Researcher: The target is a bacterial DsrE family protein, and the design is a 92-residue minibinder. Where do they meet?

Modeller: Two binder helices and their connecting loop cover a target helix, the loop after it and neighbouring strands. Every structure and binding outcome here is computed, not measured.

Researcher: The target sequence is MHGDKHHDHHEHHGSDDERGRKRRTTIVISRHGMGDAPAELSLKLVQSHLGLLDADDRVPYAICLYGEGVKLAVEGSAVLDELRSLAAKGARVVVCTTCLNFFGLADRLQAGAAGSMKDIVEMQWNAKRVITL

The starting binder, our first baseline, is DKKLRKALKQIKKFEKQVKKIIKEVLKAARDPKKVKKLRKQVLKIGNKLHQILVEHKIDDDVKEVRRARRALRKALRIIKVARKENRRRQNQ

Backbone model:
């Protein structure tokens, strides 16, 4: 109980590590698009959002794709270039393996890397800020 | 341990490949078709690097990773500038 309430142990360790975590943003995309909207609009919004991140070199710590969001990282996706560019710049683009297998898409992954839900939880907990699109 | 060493060697190889592409972009900067092709190659290398990091759980602070990332960022910056310049010339 005291350990959870006293995270002071982390505040004294490595200023670079703590500064890095303070600036870490994880983006979560759990749908084939952004927001609650018809498919065409939802896709345009996620394209715009990722495109702006890439153009402005706003490189998140991680981009976690699960649910239908895994479809953004497979063959035919309009955002493959943006996801690949952000990953090349340092973003950890993790694509849920369970979801890829459910949809039969594992062999068509073209951006990011397949990862477990444990990996996704770690990416979320290692971030100072988590943004769900 | 031995799998990690192999992965680090591959990452060093990626850095060298990207540095070679940077030279090719600088030589062909005014050729939009060649710049587009070289960008695809950079993005493929970046994706392969990313897959190795996730598979082997390699930290971003590892020297080989930092060097490869720096090369990738430089390549993408140079390509971005070249593509903008080519579009400006095309639109005049």
């Amino acid at each position: 109980m005291h350990g959870d309430k006293h995270h002071d142990h982390h505040e004294h360790h490595g200023s670079d590590d703590e500064r890095g975590r303070k600036r870490r943003t994880t983006i979560v995309i759990s749908r084939h698009g952004m927001g609650d909207a018809p498919a065409e609009l939802s896709l345009k919004l996620v394209q715009s959002h990722l495109g702006l991140l890439d153009a402005d070199d706003r490189v998140p710590y991680a981009i976690c794709l699960y649910g239908e969001g895994v479809k953004l990282a497979v063959e035919g996706s309009a955002v493959l270039d943006e996801l690949r560019s952000l990953a090349a710049k340092g973003a950890r683009v993790v694509v849920c393996t369970t979801c890829l297998n459910f949809f039969g898409l594992a062999d068509r992954l073209q951006a990011g890397a397949a990862g477990s839900m444990k990996d996704i939880v770690e990416m979320q907990w290692n971030a100072k800020r988590v943004i769900t699109l | 341990d031995k799998k990690l060493r192999k992965a680090l060697k591959q990452i060093k190889k990626f850095e060298k490949q990207v540095k070679k592409i940077i030279k090719e972009v600088l030589k062909a900067a005014r050729d939009p078709k060649k710049v587009k092709k070289l960008r695809k190659q950079v993005l493929k290398i970046g994706n392969k690097l990313h897959q190795i990091l996730v598979e082997h759980k390699i930290d971003d602070d590892v020297k080989e990773v930092r060097r490869a990332r720096r090369a990738l960022r430089k390549a993408l910056r140079i390509i971005k500038v070249a593509r903008k310049e080519n579009r400006r010339r095309q639109n005049q």

What does p.Arg73Gln do, in binder helix 3?

Modeller: The modelled interaction gets weaker. Arg73 both hydrogen-bonds to the backbone of target Lys89 and packs against that residue. The shorter glutamine keeps only the bond, suggesting that the packing matters.

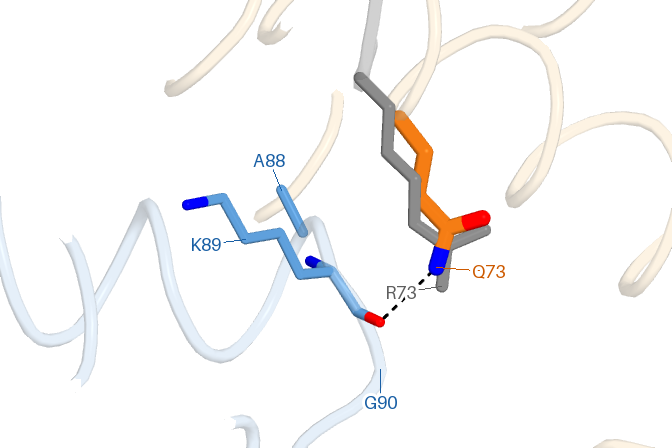
The edit p.Arg73Gln near target Ala88, Lys89 and Gly90, with the old side chain gray, the new one orange and target residues blue. Here and below, any dashes link polar atoms that lie close in one sampled model; some don't hold up in repeat predictions, and the text doesn't count them.

Researcher: And p.Lys57Glu, in the connecting loop?

Modeller: The score is essentially unchanged, so the baseline stays. Neither side chain holds a steady target contact, which may explain why reversing the charge is tolerated.

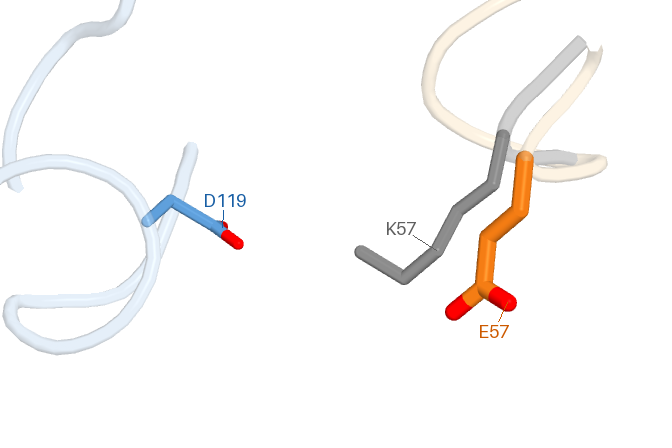
The edit p.Lys57Glu with target Asp119.

Researcher: What about p.Arg39Ile in helix 2, with p.Asp61Glu in the loop?

Modeller: The pair is predicted to destabilize the complex. Isoleucine cannot replace Arg39's salt bridge to target Asp81, while position 61 has no steady contact either way. Binder Arg69 also loses its bond to target Ala87, though binder Asn47 and Gln51 gain contacts. The lost bridge is a plausible cause, but is not tested alone.

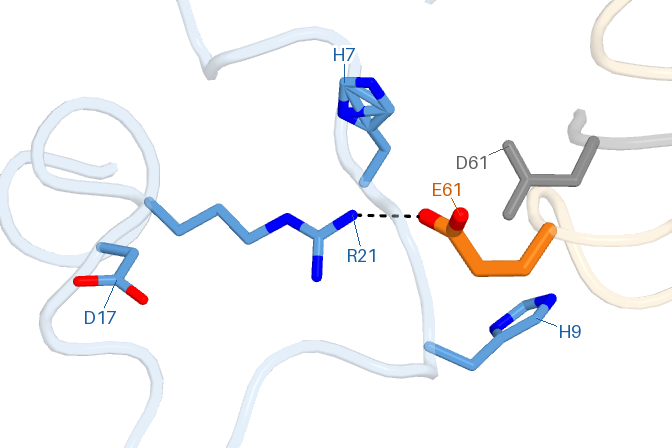
The edit p.Asp61Glu with target His7, His9, Asp17 and Arg21.

Researcher: How does p.Gly46Asn in helix 2 fare with p.Asp60Pro in the loop?

Modeller: They are expected to reduce affinity sharply, and no reliable pose emerges. In the baseline, Gly46 grazes target Ala88 and Asp60 forms a salt bridge with target Arg92. Asparagine adds bulk, while proline removes the charge and constrains the loop. Either could be responsible.

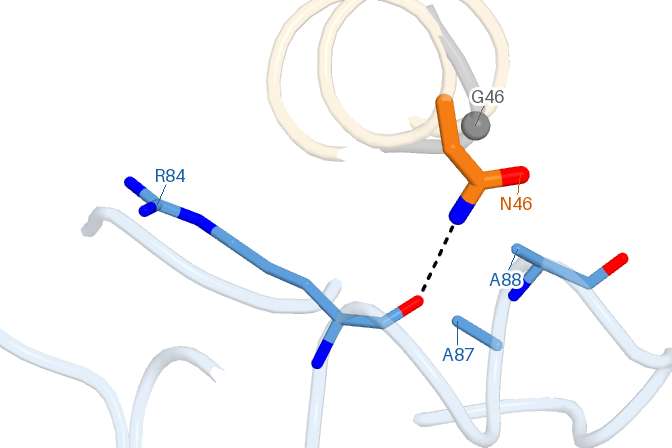
The edit p.Gly46Asn with target Arg84, Ala87 and Ala88.

Researcher: And p.Gly46Tyr alone?

Modeller: It is far inferior by the score, again without a dependable pose. Glycine probably lets helix 2 lie close to target Ala88, in a gap too tight for an aromatic ring.

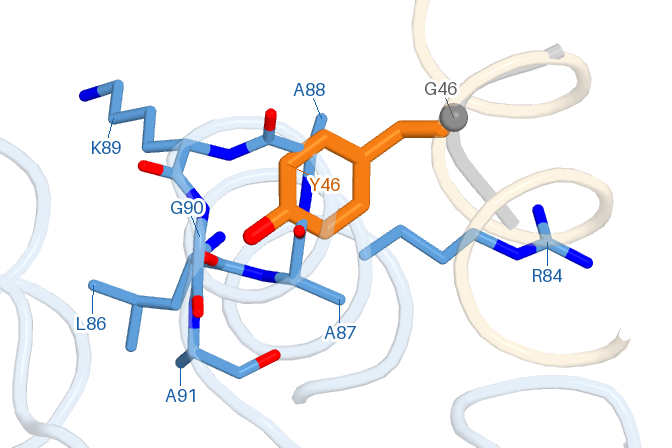
The edit p.Gly46Tyr laid onto the earlier design's pose, with target Arg84, Ala87, Ala88 and their neighbours.

Researcher: What happens with p.Val54Met, in helix 2?

Modeller: The modelled interaction gets stronger, and this becomes the baseline. Both residues pack against target Ala113, but the longer, flexible methionine may fit that surface better. Binder Asn47 gains packing on target Arg84, and binder Gln51 bonds to the backbone of target Gly112. Those gains also accompany the inferior pair at 39 and 61, so they guarantee nothing.

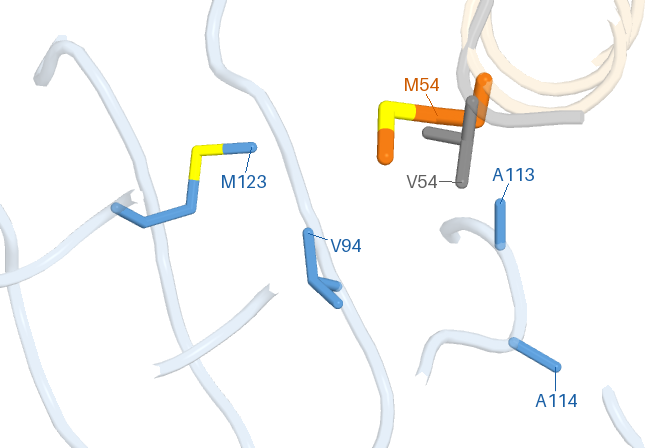
The edit p.Val54Met with target Val94, Ala113, Ala114 and Met123.

Researcher: What does p.Gly46Asp do to this baseline?

Modeller: It is predicted to destabilize the complex severely, leaving the placement uncertain. Even a short acidic side chain fails where glycine brushes target Ala88. Lack of room would account for all three replacements.

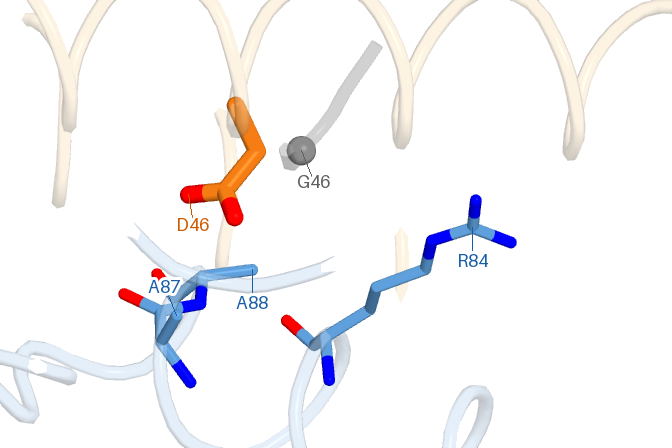
The edit p.Gly46Asp with target Arg84, Ala87 and Ala88.

Researcher: How about p.Arg69Met with p.Lys80Ile, both in helix 3?

Modeller: Together they are expected to reduce affinity. Methionine keeps Arg69's packing on target Gly90 but cannot donate its hydrogen bonds to the backbone of target Ala87 and Ala88. Isoleucine likewise loses Lys80's bond to target Ala55. New contacts from binder His50 and Met54 apparently do not compensate, and the cost cannot be divided between the edits.

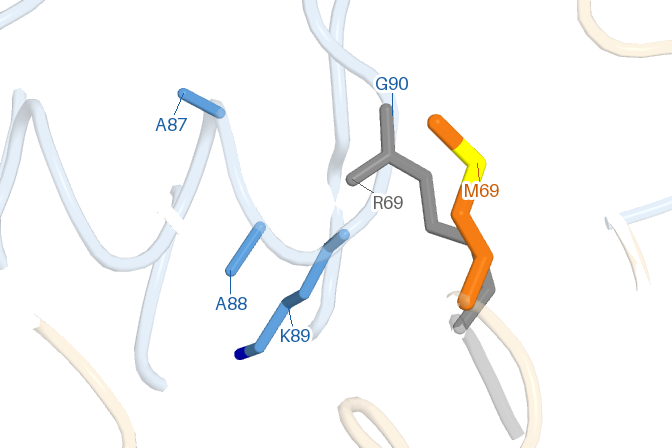
The edit p.Arg69Met with target Ala87, Ala88, Lys89 and Gly90.

Researcher: And p.Arg69Ser with p.Arg73Asp?

Modeller: The modelled interaction gets much weaker. Serine has no steady contact, and aspartate only skims target Ala88 and Lys89. Both are probably too short to replace the arginines' packing and backbone bonds. The binder shifts, gaining contacts that include a salt bridge from its Lys80 to target Asp57, without making up the loss.

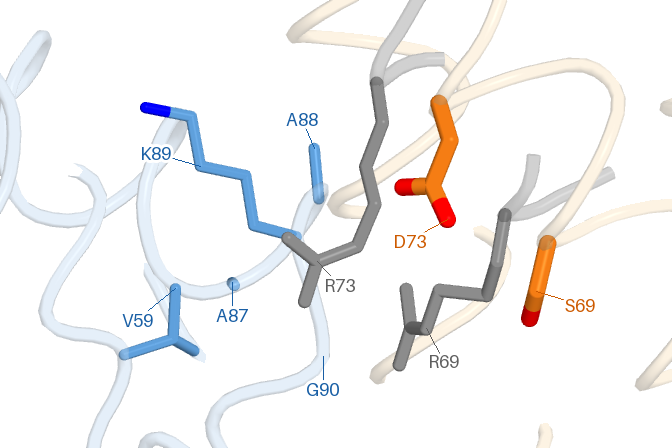
The edits p.Arg69Ser and p.Arg73Asp with target Val59 and Ala87 through Gly90.

Researcher: What does this round give for p.Leu72Tyr, in helix 3?

Modeller: A large predicted drop in affinity. Tyrosine packs against target Ala88 as leucine does, but binder Arg69 loses its bond to target Ala87 and binder Leu76 loses its packing on target Lys89. The larger ring may prop the helix away.

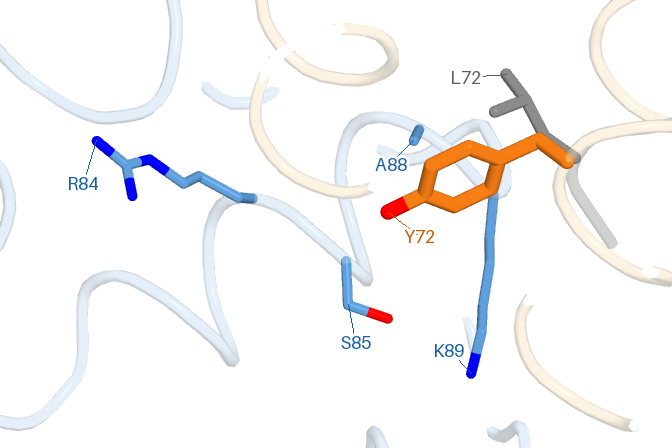
The edit p.Leu72Tyr with target Arg84, Ser85, Ala88 and Lys89.

Researcher: What about p.Arg39Asn with p.Leu43Glu, in helix 2?

Modeller: The pair is far inferior by the score. The bridge to target Asp81 disappears. Leucine packs against target Asp81, Arg84 and Ser85, whereas glutamate keeps only Arg84 and may be repelled by Asp81. The binder also shifts, trading several contacts and bringing its Arg69 near the like-charged target Arg92. Neither edit can be blamed alone.

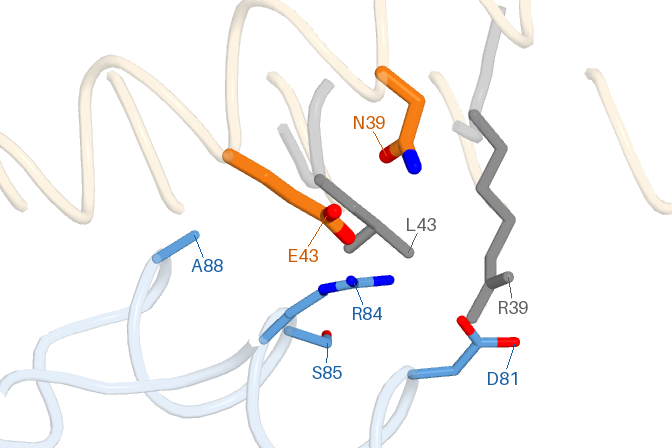
The edits p.Arg39Asn and p.Leu43Glu with target Asp81, Arg84, Ser85 and Ala88.

Researcher: And p.Arg73His?

Modeller: It is predicted to destabilize the complex, although binder Met54 gains packing on target Met123. Histidine keeps the packing on target Lys89 but loses the backbone bond, the reverse of glutamine. Arginine seems favored because its long chain and donor tip supply both.

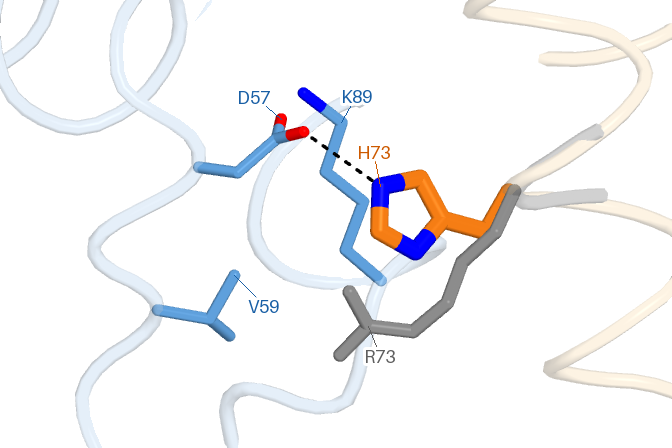
The edit p.Arg73His with target Asp57, Val59 and Lys89.

Researcher: How does p.His50Asn in helix 2 fare with p.Arg69Leu?

Modeller: They are expected to enhance affinity, and both enter the baseline. Asparagine keeps the hydrogen bond to the backbone of target Val93 while shedding histidine's broad packing. Leucine keeps the packing on target Gly90 without arginine's backbone bonds. The binder shifts: its Leu53 and Met54 now pack against target Arg92, and Met54 against target Asp119, while its Leu43 and Asn47 each lose a contact. Smaller side chains may allow better seating, but the credit belongs to the pair.

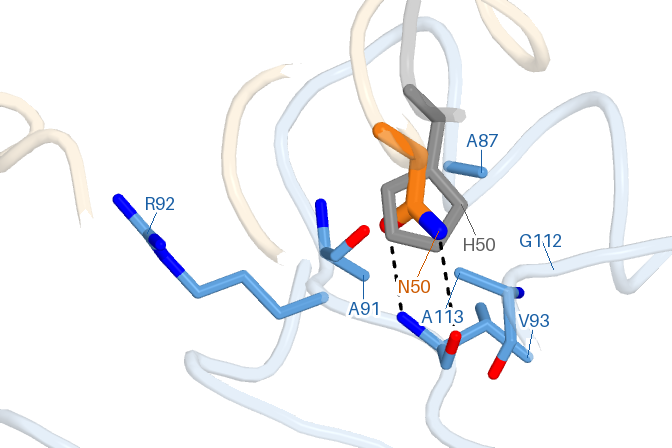
The edit p.His50Asn with target Ala87, Arg92, Val93, Gly112 and their neighbours.

Researcher: What does p.Lys57Arg do?

Modeller: The modelled interaction stays about as strong, so lysine remains. In this baseline Lys57 forms a salt bridge with target Asp119, and arginine preserves it. Either positive side chain seems adequate.

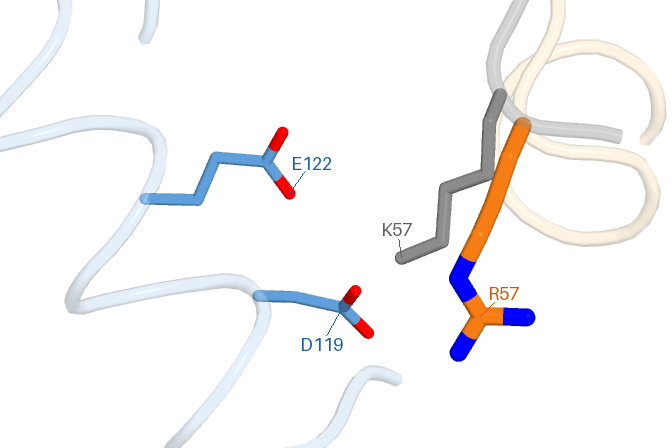
The edit p.Lys57Arg with target Asp119 and Glu122.

Researcher: And p.Leu26Lys, in helix 1?

Modeller: Predicted affinity hardly moves, and the edit is not kept. Neither residue has a steady target contact, so the added charge probably has little to act on.

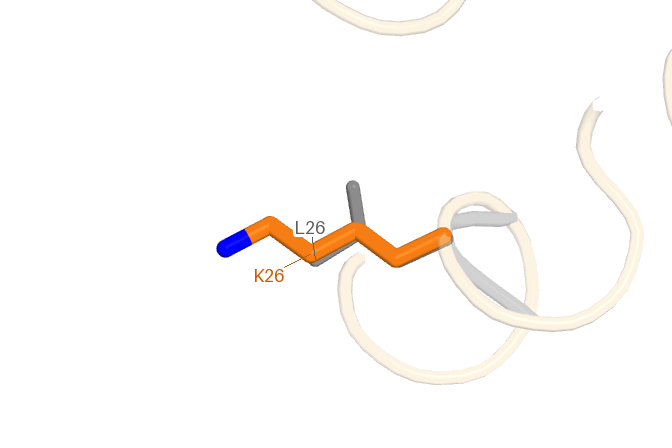
The edit p.Leu26Lys, with no target residue close enough to draw.

Researcher: What about p.Ile11Leu with p.Glu24Gln, in the same helix?

Modeller: They are level with the baseline by the score, and it stands. Both are mild changes away from the interface. Binder Asn50 picks up packing on target Ala87, with no evident benefit.

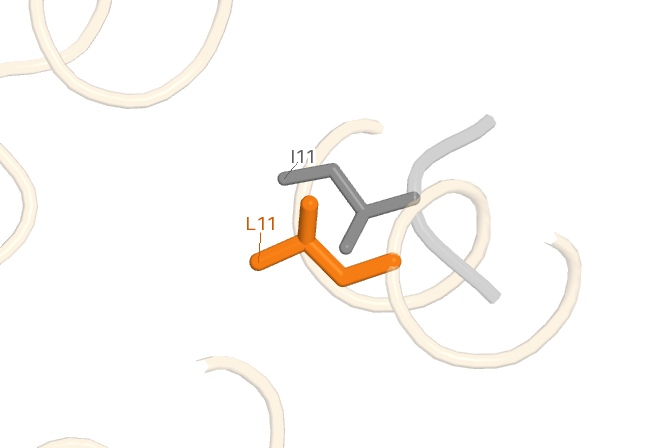
The edit p.Ile11Leu, with no target residue close enough to draw.

Researcher: What happens with p.Leu49Arg, in helix 2?

Modeller: It is predicted to stabilize the complex and joins the baseline. Leucine has no steady contact, while arginine lightly touches target Ala87 and Gly90. Binder Leu69 gains packing on target Lys89, and binder Leu76 on target Ala88. A positive charge may suit the exposed carbonyls at the end of this target helix, though such light contact leaves the explanation uncertain.

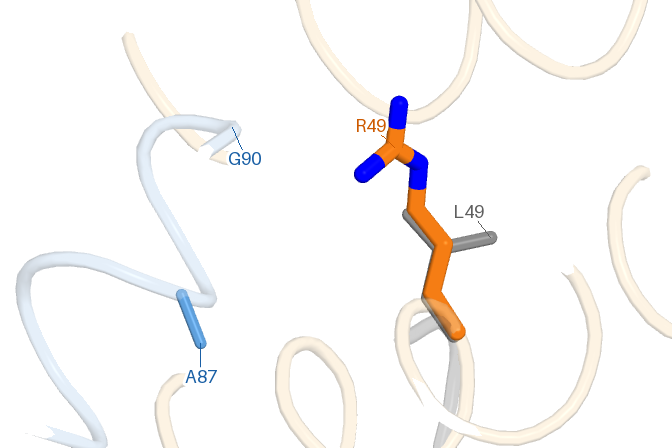
The edit p.Leu49Arg with target Ala87 and Gly90.

Researcher: And p.Arg39Thr with p.Asp60Leu?

Modeller: The modelled interaction gets far weaker. The salt bridges to target Asp81 and Arg92 both vanish: threonine has no steady contact, and leucine only grazes target Gly90 and Arg92. Binder Asn50 loses its bond to target Val93, and binder Leu43 and Asn47 lose packing. New bonds from binder Arg49 to the backbone of target Ala87 and Ala88 do not rescue it. The bridges may together hold the binder in register.

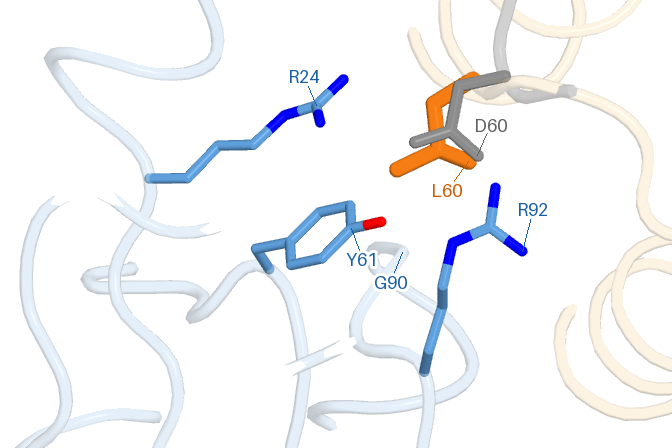
The edit p.Asp60Leu with target Arg24, Tyr61, Gly90 and Arg92.

Researcher: Which design is best overall?

Modeller: The one carrying p.Leu49Arg, p.His50Asn, p.Val54Met and p.Arg69Leu. It is far superior to the start by the score, with a confidently predicted interface.

Its sequence is DKKLRKALKQIKKFEKQVKKIIKEVLKAARDPKKVKKLRKQVLKIGNKRNQILMEHKIDDDVKEVRRALRALRKALRIIKVARKENRRRQNQ

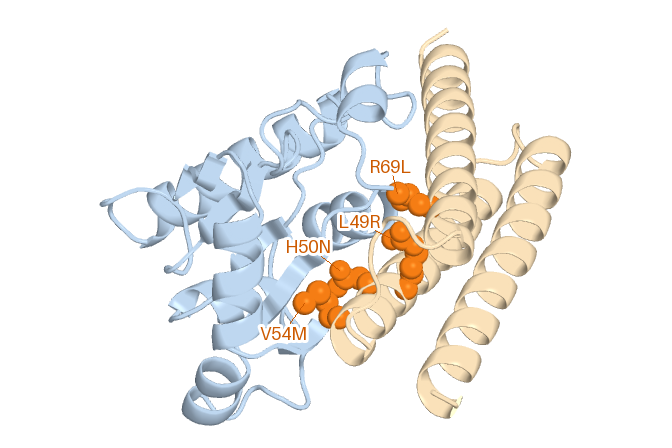
The whole final complex, with the target pale blue, the binder pale orange and side chains that differ from the start as orange spheres.

Researcher: So what does this target want from a binder?

Modeller: The predictions favor a close fit held by complementary charges. Binder Arg39 pairs with target Asp81, binder Asp60 with target Arg92, and a positive residue at 57 with target Asp119. Every variant replacing Arg39 or Asp60 fares worse, though always alongside another edit.

They also favor hydrogen bonds to exposed target backbone: binder Asn47 and Gln51 to Gly112, Asn50 to Val93, Ile58 through its own backbone to Arg92, and Lys80 to Ala55. Binder position 73 prefers arginine, which both bonds to and packs against target Lys89, and arginine also suits 49.

For packing, they favor methionine at binder 54, over target Arg92, Val94, Ala113 and Asp119, with leucines at 43, 53, 69 and 76. Leu69 is supported only together with Asn50. The changes to avoid are a side chain at binder Gly46, a bulky ring at Leu72, shorter residues at 73, and removal of the charges at 39 and 60. The edits tried in helix 1 make little predicted difference.